# A nanobody against a DUF5318 domain: edits at the loops, one mutant at a time

The target is a DUF5318 domain-containing protein from Actinomycetes, and the binder is a nanobody. Residues are numbered sequentially along each chain.

Target: MWSQREVIDYALQRRSTLEALRRPGRQLARMEACDADPMLVRAAKHHGEQTKIKCPVCAKTDLVNLHYVFGEQLGQYSGRIKQTPELDKMAHEFGEFKVVVVEVCLECHWNHMILSYLLGDGVKRKPPRRQQTVEDIYG

Starting nanobody: QVQLVESGGGLVQPGGSLRLSCAASRSLSFSYSMGWYRQAPGKERESVASHFIFGFKEYADSVKGRFTISRDNAKNTVYLQMNSLKPEDTAVYYCTTWSDFSEGDSWGQGTQVTVSS

This is the structural model for those sequences.
């Protein structure tokens, strides 16, 4: 089990955004806050992790979380979405990478980053020995 | 399908600069990643720079501090600014797009960059 390091908690930014939406006559601001594009919504639907946290804007459904991973050491996995159970194994294999957690509402398309952190022990691993295969080209 | 057209390659002296452009044939969601790969003669194709969702970026160690990737969504274009070019940067540079849940990455045909005296 790995500790989270360099944690950025977006709760204050999230609250500020939500408070701005509560002002009378702010329908345009709501459209701008609930602006998850179709591909992000599709990613949340197919790769997201269900939560029990009700959408703070529409209150019609519970939010879904996406876990994006970034890091040069991740190679082909950098910029991809992973499930939470996969992250601990990846920390053992790759040593260190960033996780960005985004909440998405499948109903009204509210979306916001909620958390960013480094996962792993901070010790750089040697990359896997490279082989000249189609998978190594990744593309 | 998306078609990608690279431009901006050419011959340049060591220490010089080039700016590569990659135009997509249609508007792409900001959730698509775009990136640059290169392949030198006799070598494997390697990632050079990537522009991910939320504006996150990655660079190969060999180009950090010298290359900058950027994206202009209004023009459906990704750029690679290449500064302080070295002979080892000589390669065909390819633009590509991908998303985490979509099959079938798109690739351009490549543009030659030659760094030579």
């Amino acid at each position: 089990m790995w500790s989270q390091r360099e944690v950025i908690d977006y709760a204050l930014q999230r609250r500020s955004t939500l408070e701005a939406l509560r002002r009378p006559g702010r329908q345009l601001a709501r459209m701008e806050a609930c602006d998850a594009d179709p591909m992000l919504v599709r990613a949340a639907k197919h790769h997201g992790e269900q939560t029990k946290i009700k959408c703070p804007v529409c209150a019609k459904t519970d939010l879904v979380n996406l876990h994006y991973v970034f890091g040069e050491q991740l190679g082909q996995y950098s910029g991809r979405i992973k499930q939470t159970p996969e992250l601990d194994k990846m920390a053992h294999e790759f040593g260190e990478f960033k996780v960005v957690v985004v909440e998405v509402c499948l109903e009204c398309h509210w979306n916001h980053m909620i958390l960013s952190y480094l996962l792993g022990d901070g010790v750089k691993r040697k990359p896997p020995r490279r082989q000249q295969t189609v998978e190594d080209i990744y593309g | 399908q998306v078609q990608l057209v690279e431009s901006g390659g050419g011959l340049v002296q060591p220490g010089g600069s080039l700016r590569l452009s990659c135009a997509a044939s249609r508007s792409l969601s900001f959730s698509y990643s775009m990136g640059w790969y290169r392949q030198a003669p006799g070598k494997e194709r390697e990632s050079v720079a990537s522009h991910f969702i939320f504006g996150f970026k990655e660079y190969a160690d060999s180009v950090k501090g010298r290359f900058t990737i950027s994206r202009d969504n209004a023009k459906n274009t990704v750029y690679l600014q290449m500064n302080s070019l070295k002979p080892e940067d000589t390669a065909v540079y390819y633009c590509t797009t991908w998303s985490d849940f979509s099959e079938g990455d798109s690739w351009g045909q490549g543009t030659q960059v030659t760094v030579s005296s």

The target's site has two faces. One is a helix carrying M39, L40, A43 and H47, with acidic D37 just before it. The other is a group of strands showing Y68, F70, V100, V102 and M113, with R80 and I81 nearby.

In the starting design, S29 and S31 of CDR1 hydrogen-bond to D37. In CDR2, F52, I53, F54 and F56 cover the greasy strands, while E58 hydrogen-bonds to S78 and to the backbone of G71 and E72. In CDR3, D100 bonds to the backbone of I81, and F101 lies against the helix.

Everything here is computed, not measured: the structures are models, and each change in binding is a structure predictor's judgement of its own modelled interface. The starting design is our first baseline.

## S to M at position 31, D to W at position 100

The first mutant changes two loops. S31 hydrogen-bonds to the target's D37; D100 packs on I81 and bonds to its backbone.

The mutant with both replacements is predicted to underperform the baseline, which stays. The model finds no reliable placement for it, so there are no new contacts to read, and the pair alone can't tell us which replacement matters.

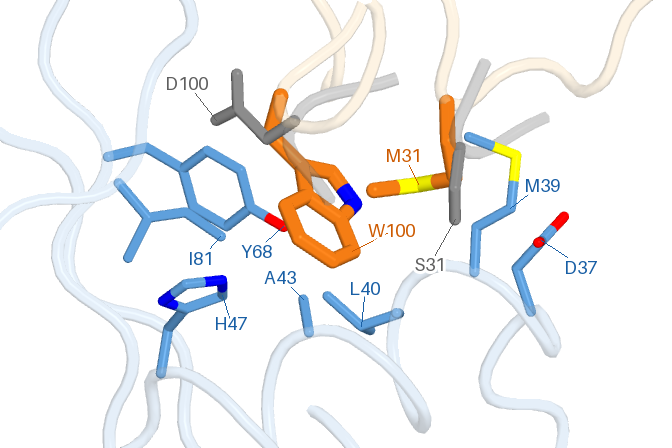
S31M and D100W, old side chains gray and new ones orange, with target residues D37, M39, L40, A43, H47, Y68 and I81 in blue. Only one of the repeated predictions is pictured each time, with dashes for its possible hydrogen bonds; the text follows the consensus of the predictions, so the two can differ.

## S to M at position 31

Now the CDR1 replacement alone, with D100 left in place. Again, S31 starts with its hydrogen bond to D37.

Due to this replacement, the modelled interaction is undisturbed, and the baseline stays. M31 packs on D37, M39 and L40. Perhaps the greasy contact with the helix makes up for the lost hydrogen bond.

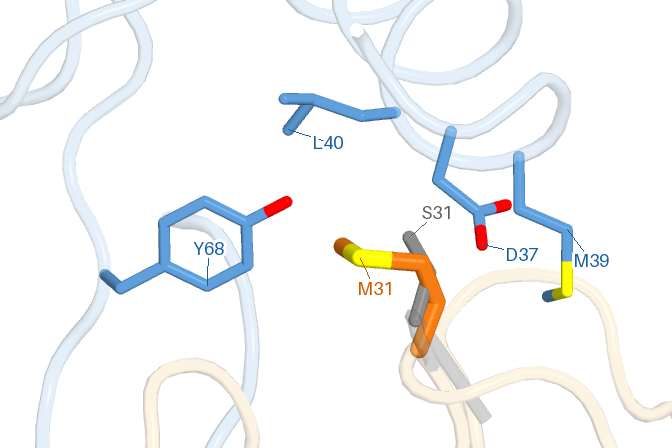
S31M, with target residues D37, M39, L40 and Y68.

## S to Q at position 31

Same position, same starting contact with D37, but a long polar side chain this time.

The S to Q substitution is predicted to enhance affinity for the target, and this mutant becomes the baseline. Q31 packs on M39 and L40 and hydrogen-bonds to Y68. Glutamine is both long and polar, which may be why it can use the helix and the tyrosine together.

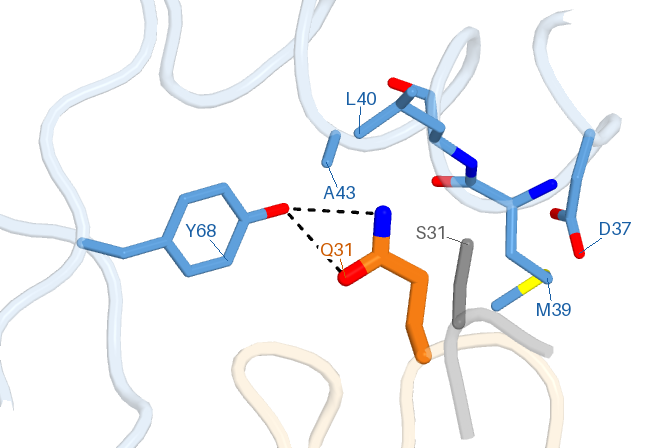
S31Q, with target residues D37, M39, L40, A43 and Y68.

## I to E at position 53, E to D at position 58

Both replacements sit in CDR2. I53 packs on Y68 and F70; E58 packs on G71 and hydrogen-bonds to S78 and to the backbone of G71 and E72.

The mutant with these two replacements is predicted to underperform the baseline by a wide margin, so the baseline stays. No dependable pose emerges. A likely problem is E53, which puts a charge where a greasy side chain met aromatic rings, but the shorter acid at 58 could also contribute.

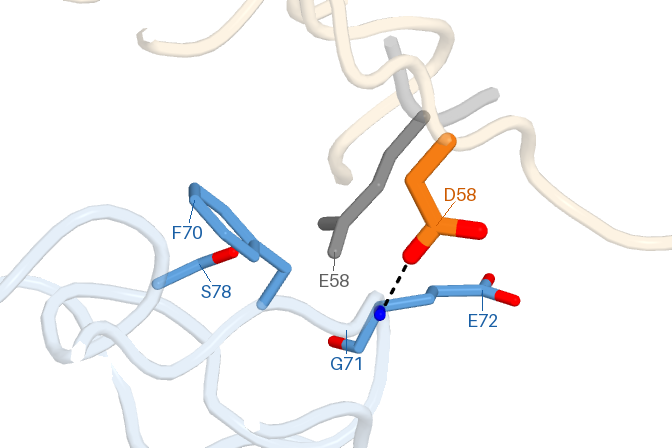
E58D, with target residues F70, G71, E72 and S78.

## F to L at position 52, D to S at position 100

F52 packs on F70, S78 and G79. D100 packs on R80 and I81, its side chain bonds to the backbone of I81, and its own backbone bonds to H47.

Due to these replacements, the modelled interaction is strongly reinforced, and the mutant becomes the baseline. L52 keeps F70 and S78. S100 packs on Y68 and I81 and pairs with I81 backbone to backbone. Serine is small and uncharged, which may let the loop settle closer, though the two replacements are not separated.

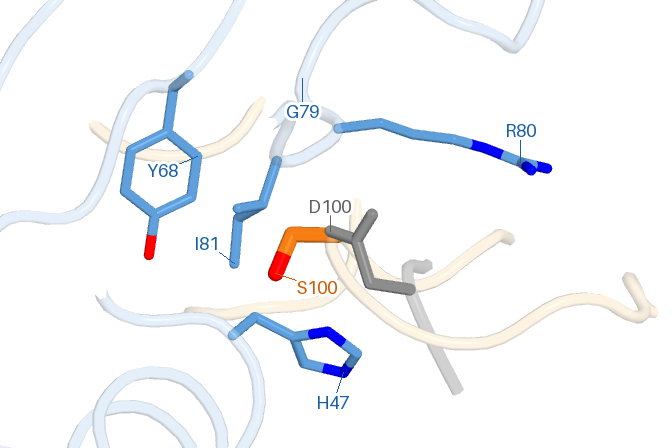
D100S, with target residues H47, Y68, G79, R80 and I81.

## F to S at position 30

F30, in CDR1, does little in the baseline beyond grazing D37.

The F to S substitution is predicted to enhance affinity for the target, and the baseline moves to this mutant. S30 hydrogen-bonds to D37, and Q31 now packs on Y68, while F101 loses a backbone bond to H47. A small residue may simply suit this edge better than a bulky greasy one.

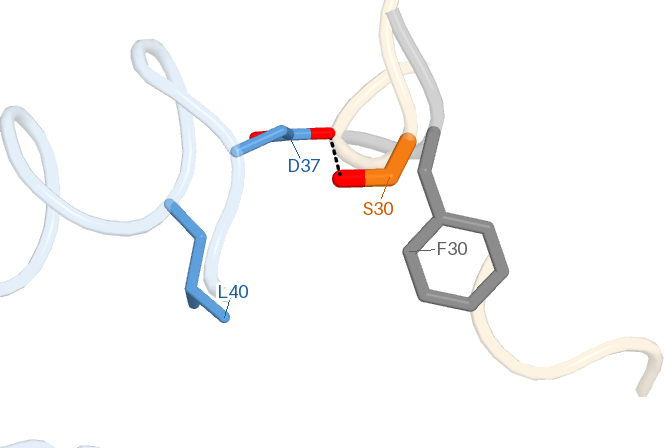
F30S, with target residues D37 and L40.

## E to D at position 103

E103 is in CDR3 and has no steady contact with the target. The replacement shortens the side chain and keeps the charge.

The mutant with this replacement is predicted to match the baseline, which stays. D103 finds no steady partner either, and framework residue Y37 loses its hydrogen bond to the backbone of Q76. With the charge unchanged and nothing touched, a flat result is unsurprising.

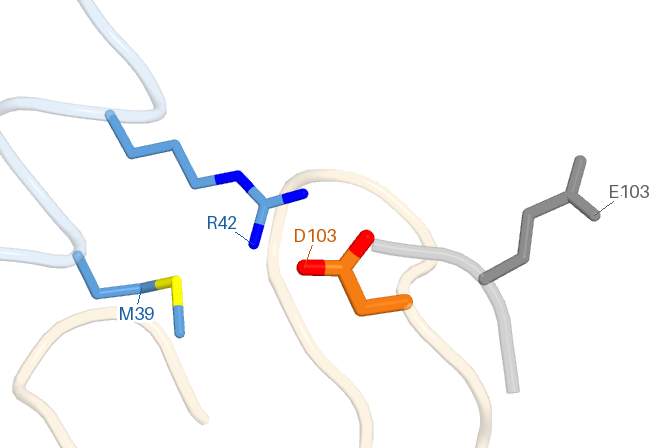
E103D, with the old binder laid onto the new pose and target residues M39 and R42.

## S to P at position 99, F to S at position 101, E to D at position 103

Three replacements in CDR3. S99 merely brushes R80, F101 packs on M39, R42, A43, H47 and I81, and E103 is still idle.

Due to these replacements, the modelled interaction is undisturbed; the baseline stays. P99 packs on M39 and S101 lets go of nearly everything, yet S29 gains a hydrogen bond to D37 and Y32 packs on M39. Those gains may offset the lost phenylalanine.

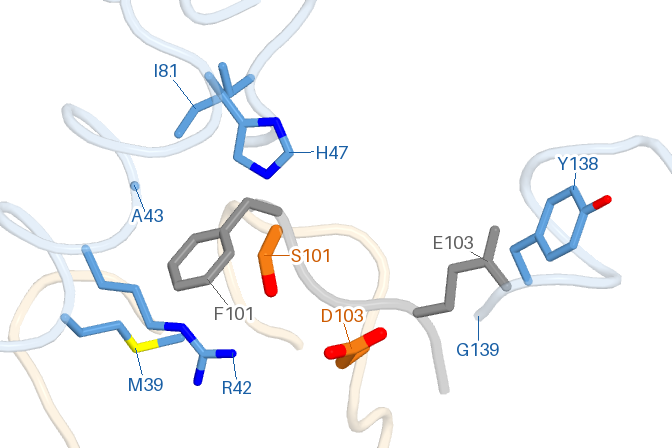
F101S and E103D, with target residues M39, R42, A43, H47, I81, Y138 and G139.

## K to T at position 57, D to S at position 105

K57, in CDR2, has no steady contact. D105, late in CDR3, packs on Q76 and hydrogen-bonds to it.

The paired substitution is predicted to be neutral with respect to affinity for the target, and the baseline stays. T57 remains idle. S105 keeps the bond to Q76, adds one to E135 and packs on V134. Serine is still polar, which may be enough here.

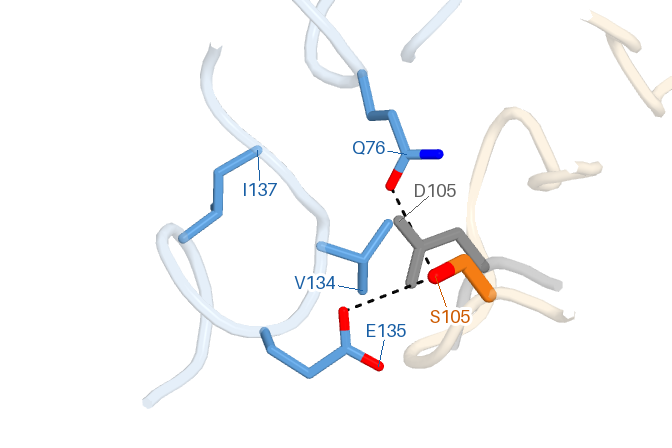
D105S, with target residues Q76, V134, E135 and I137.

## I to P at position 53, F to S at position 101, E to D at position 103

Two of these replacements are familiar; the new one is in CDR2. I53 packs on Y68, F70 and G79, F101 covers the helix and I81, and E103 is idle.

The mutant with all three is predicted to outbind the baseline and takes its place. P53 keeps Y68 and G79, S101 makes only glancing contacts, and D103 forms a salt bridge with R80. S29 again bonds to D37, and Y32 packs on M39. The new salt bridge may help, but no single replacement can be credited.

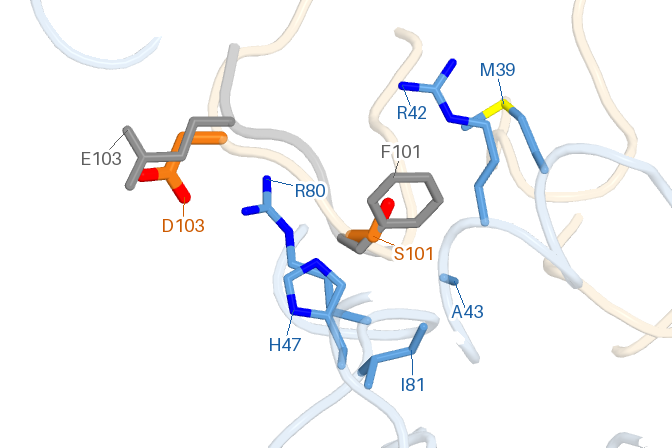
F101S and E103D, with target residues M39, R42, A43, H47, R80 and I81.

## L to K at position 52, S to L at position 100

L52 packs on F70 and S78. S100 packs on Y68 and I81 and pairs with the backbone of I81.

Due to these replacements, the modelled interaction is badly undermined, so the baseline stays. Yet K52 keeps both contacts and adds hydrogen bonds to S78, while L100 keeps its own and adds M39. The contacts don't explain the drop; a charged lysine beside F70 may carry a cost they don't show.

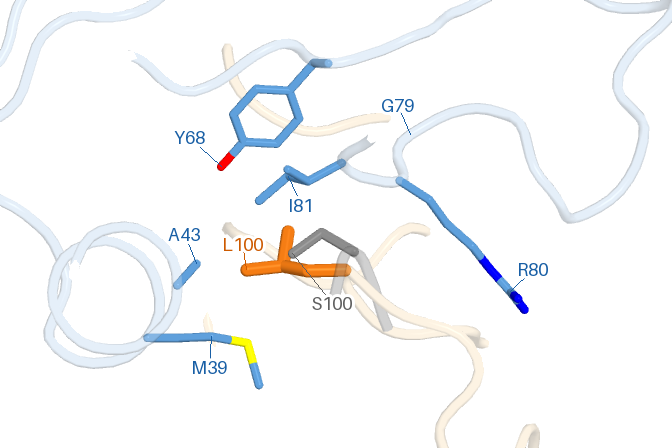
S100L, with target residues M39, A43, Y68, G79, R80 and I81.

## S to R at position 29, F to I at position 54, S to P at position 101

S29 hydrogen-bonds to D37 and packs on M39. F54 packs on Y68, V102 and M113. S101 only grazes the helix and I81.

The triple substitution is predicted to reduce affinity for the target sharply; the baseline stays. The binder shifts to a different pose, where R29 hardly meets M39, I54 packs on L40 and V102, and P101 packs on H47. Losing an aromatic ring at 54 may matter, but the three changes are tangled together.

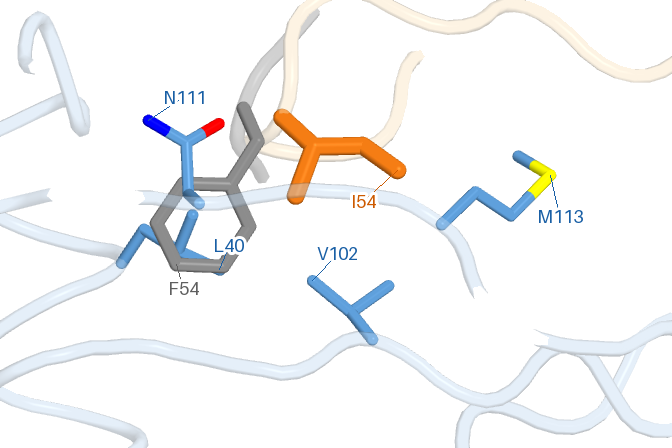
F54I, with the old binder laid onto the new pose and target residues L40, V102, N111 and M113.

## Q to K at position 31, F to L at position 56, S to E at position 100

Q31 packs on M39, L40 and Y68 and hydrogen-bonds to Y68. F56 packs on F70, V100 and M113. S100 holds Y68 and I81.

The mutant with these replacements is predicted to fall far short of the baseline, which stays. K31 keeps only L40, L56 keeps only F70, and E100 swaps Y68 for A43. Leucine's smaller, non-aromatic side chain fits the loss at 56, but the blame can't be divided.

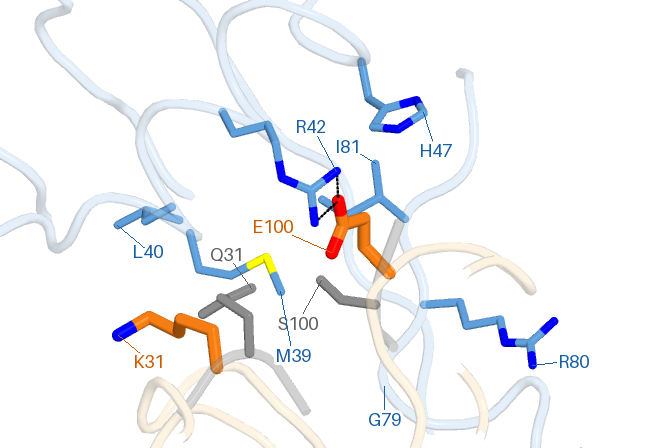
Q31K and S100E, with target residues M39, L40, R42, H47, G79, R80 and I81.

## S to G at position 30

In the current baseline, S30 barely reaches D37.

Due to this replacement, the modelled interaction is undisturbed, and the baseline stays. G30 sits just as lightly beside D37. The serine side chain seems to add little here.

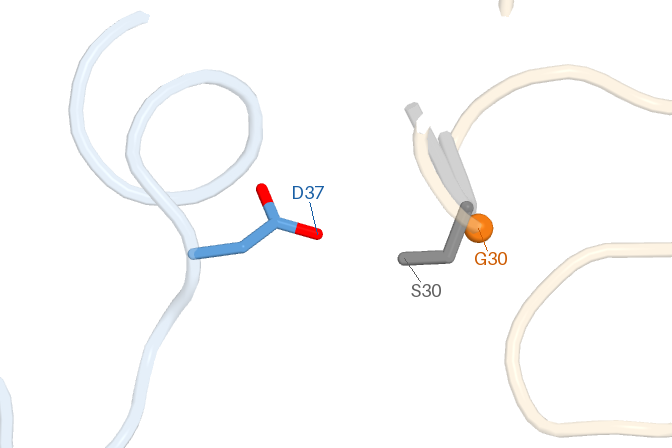
S30G, with target residue D37.

## S to R at position 29, L to F at position 52, P to G at position 53

S29 bonds to D37 and packs on M39, L52 packs on F70 and S78, and P53 packs on Y68 and G79.

The triple substitution is predicted to reduce affinity for the target by a large amount; the baseline stays. The model offers no trustworthy pose. Glycine has no side chain to cover Y68, a plausible part of the trouble, but not an isolated one.

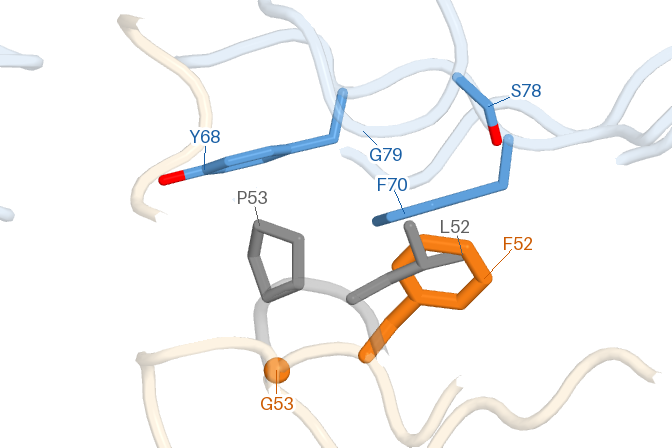
L52F and P53G, with target residues Y68, F70, S78 and G79.

## S to G at position 30, S to R at position 102

Glycine returns at 30, now with an arginine in CDR3. S30 and S102 both sit at the fringe, near D37 and R80.

The mutant with both replacements is predicted to match the baseline, which stays. G30 and R102 touch as little as their predecessors did. A side chain that reaches no partner has little to change.

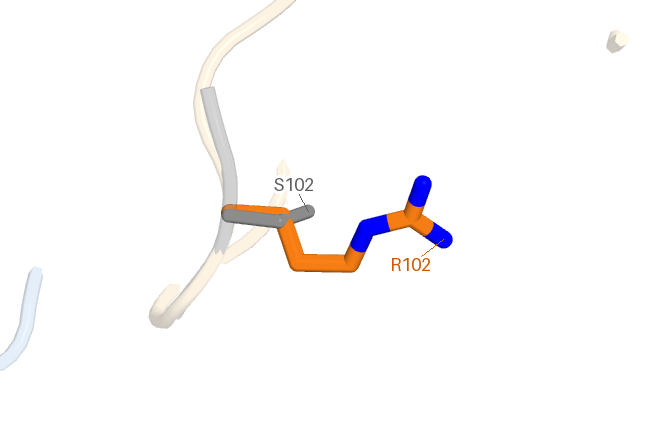
S102R, with no target residue close enough to be drawn.

## S to H at position 29, S to W at position 100

S29 holds D37 and M39; S100 packs on Y68 and I81 and pairs with the backbone of I81.

Due to these replacements, the modelled interaction is undermined, and the baseline stays. H29 packs on D37, P38 and M39 without the hydrogen bond. W100 gathers M39, R42, A43, H47 and I81 but gives up Y68 and the backbone pairing. Tryptophan's bulk may be too much for this spot.

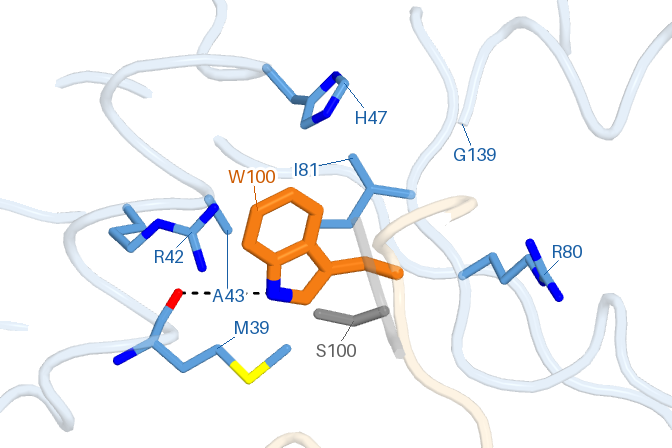
S100W, with target residues M39, R42, A43, H47, R80, I81 and G139.

## W to T at position 98

W98, in CDR3, packs on Q76 and R80 and hydrogen-bonds to the backbone of Q76 and S78.

The W to T substitution is predicted to reduce affinity for the target severely, so the baseline stays. T98 barely meets Q76 and R80, and E58 loses its bond to the backbone of E72. Threonine is probably too small to replace the broad aromatic side chain. This is a single replacement, so the effect belongs to position 98.

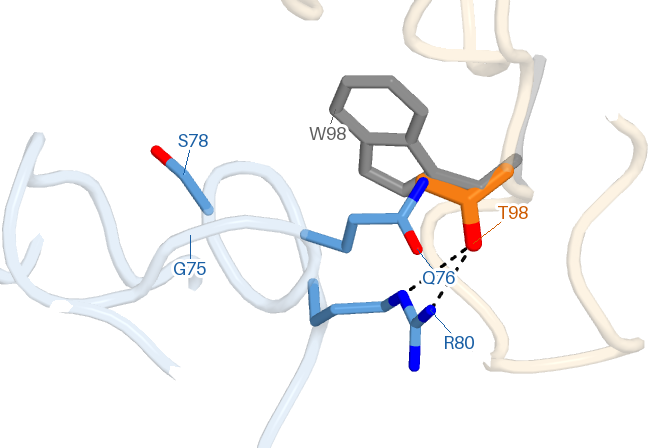
W98T, with target residues G75, Q76, S78 and R80.

## The design that comes out on top

The best design overall is the mutant with P53, S101 and D103, which also carries Q31, S30, L52 and S100 from earlier rounds. It is predicted to bind far better than the starting nanobody.

Final design: QVQLVESGGGLVQPGGSLRLSCAASRSLSSQYSMGWYRQAPGKERESVASHLPFGFKEYADSVKGRFTISRDNAKNTVYLQMNSLKPEDTAVYYCTTWSSSSDGDSWGQGTQVTVSS

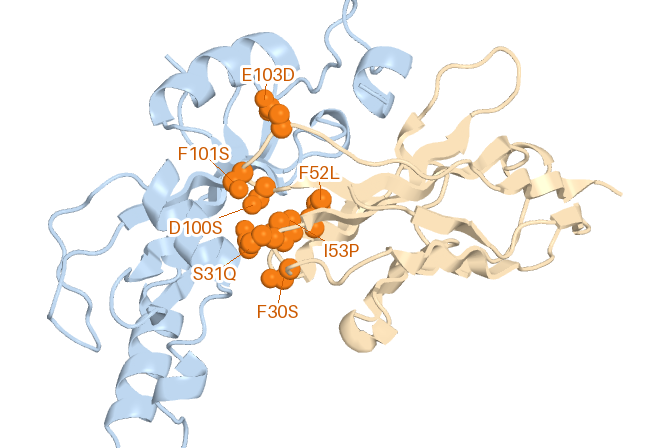
The whole final complex, target pale blue and binder pale orange, with side chains that differ from the start as orange spheres.

## What this target wants from a binder

The predictions most clearly favor a tryptophan at 98, lying over Q76 and R80. At 31 they favor glutamine, long enough for the helix and polar enough for Y68; serine and methionine are modelled as weaker. At 30, something small is enough.

Against the strands, they favor a greasy CDR2: leucine at 52, proline at 53, and phenylalanine at 54 and 56. Charge at 52 or 53, and smaller side chains at 54 or 56, appear only in mutants that fall far behind, though always with other changes. E58 is worth keeping for its bonds around G71 and S78, with the same caution.

At 100, small serine looks best. Tryptophan appears in two weaker mutants, and since methionine at 31 is neutral alone, the first of them points towards the tryptophan. Leucine and glutamate also do poorly there, but in company. S29 is best left to hold D37, as arginine and histidine appear only in losing combinations.

Finally, the helix doesn't seem to need a large side chain at 101, and an aspartate at 103 can pair with R80, though alone it changes nothing. More contacts do not guarantee a better prediction: the lysine and leucine mutant keeps its contacts, adds others, and still falls far behind.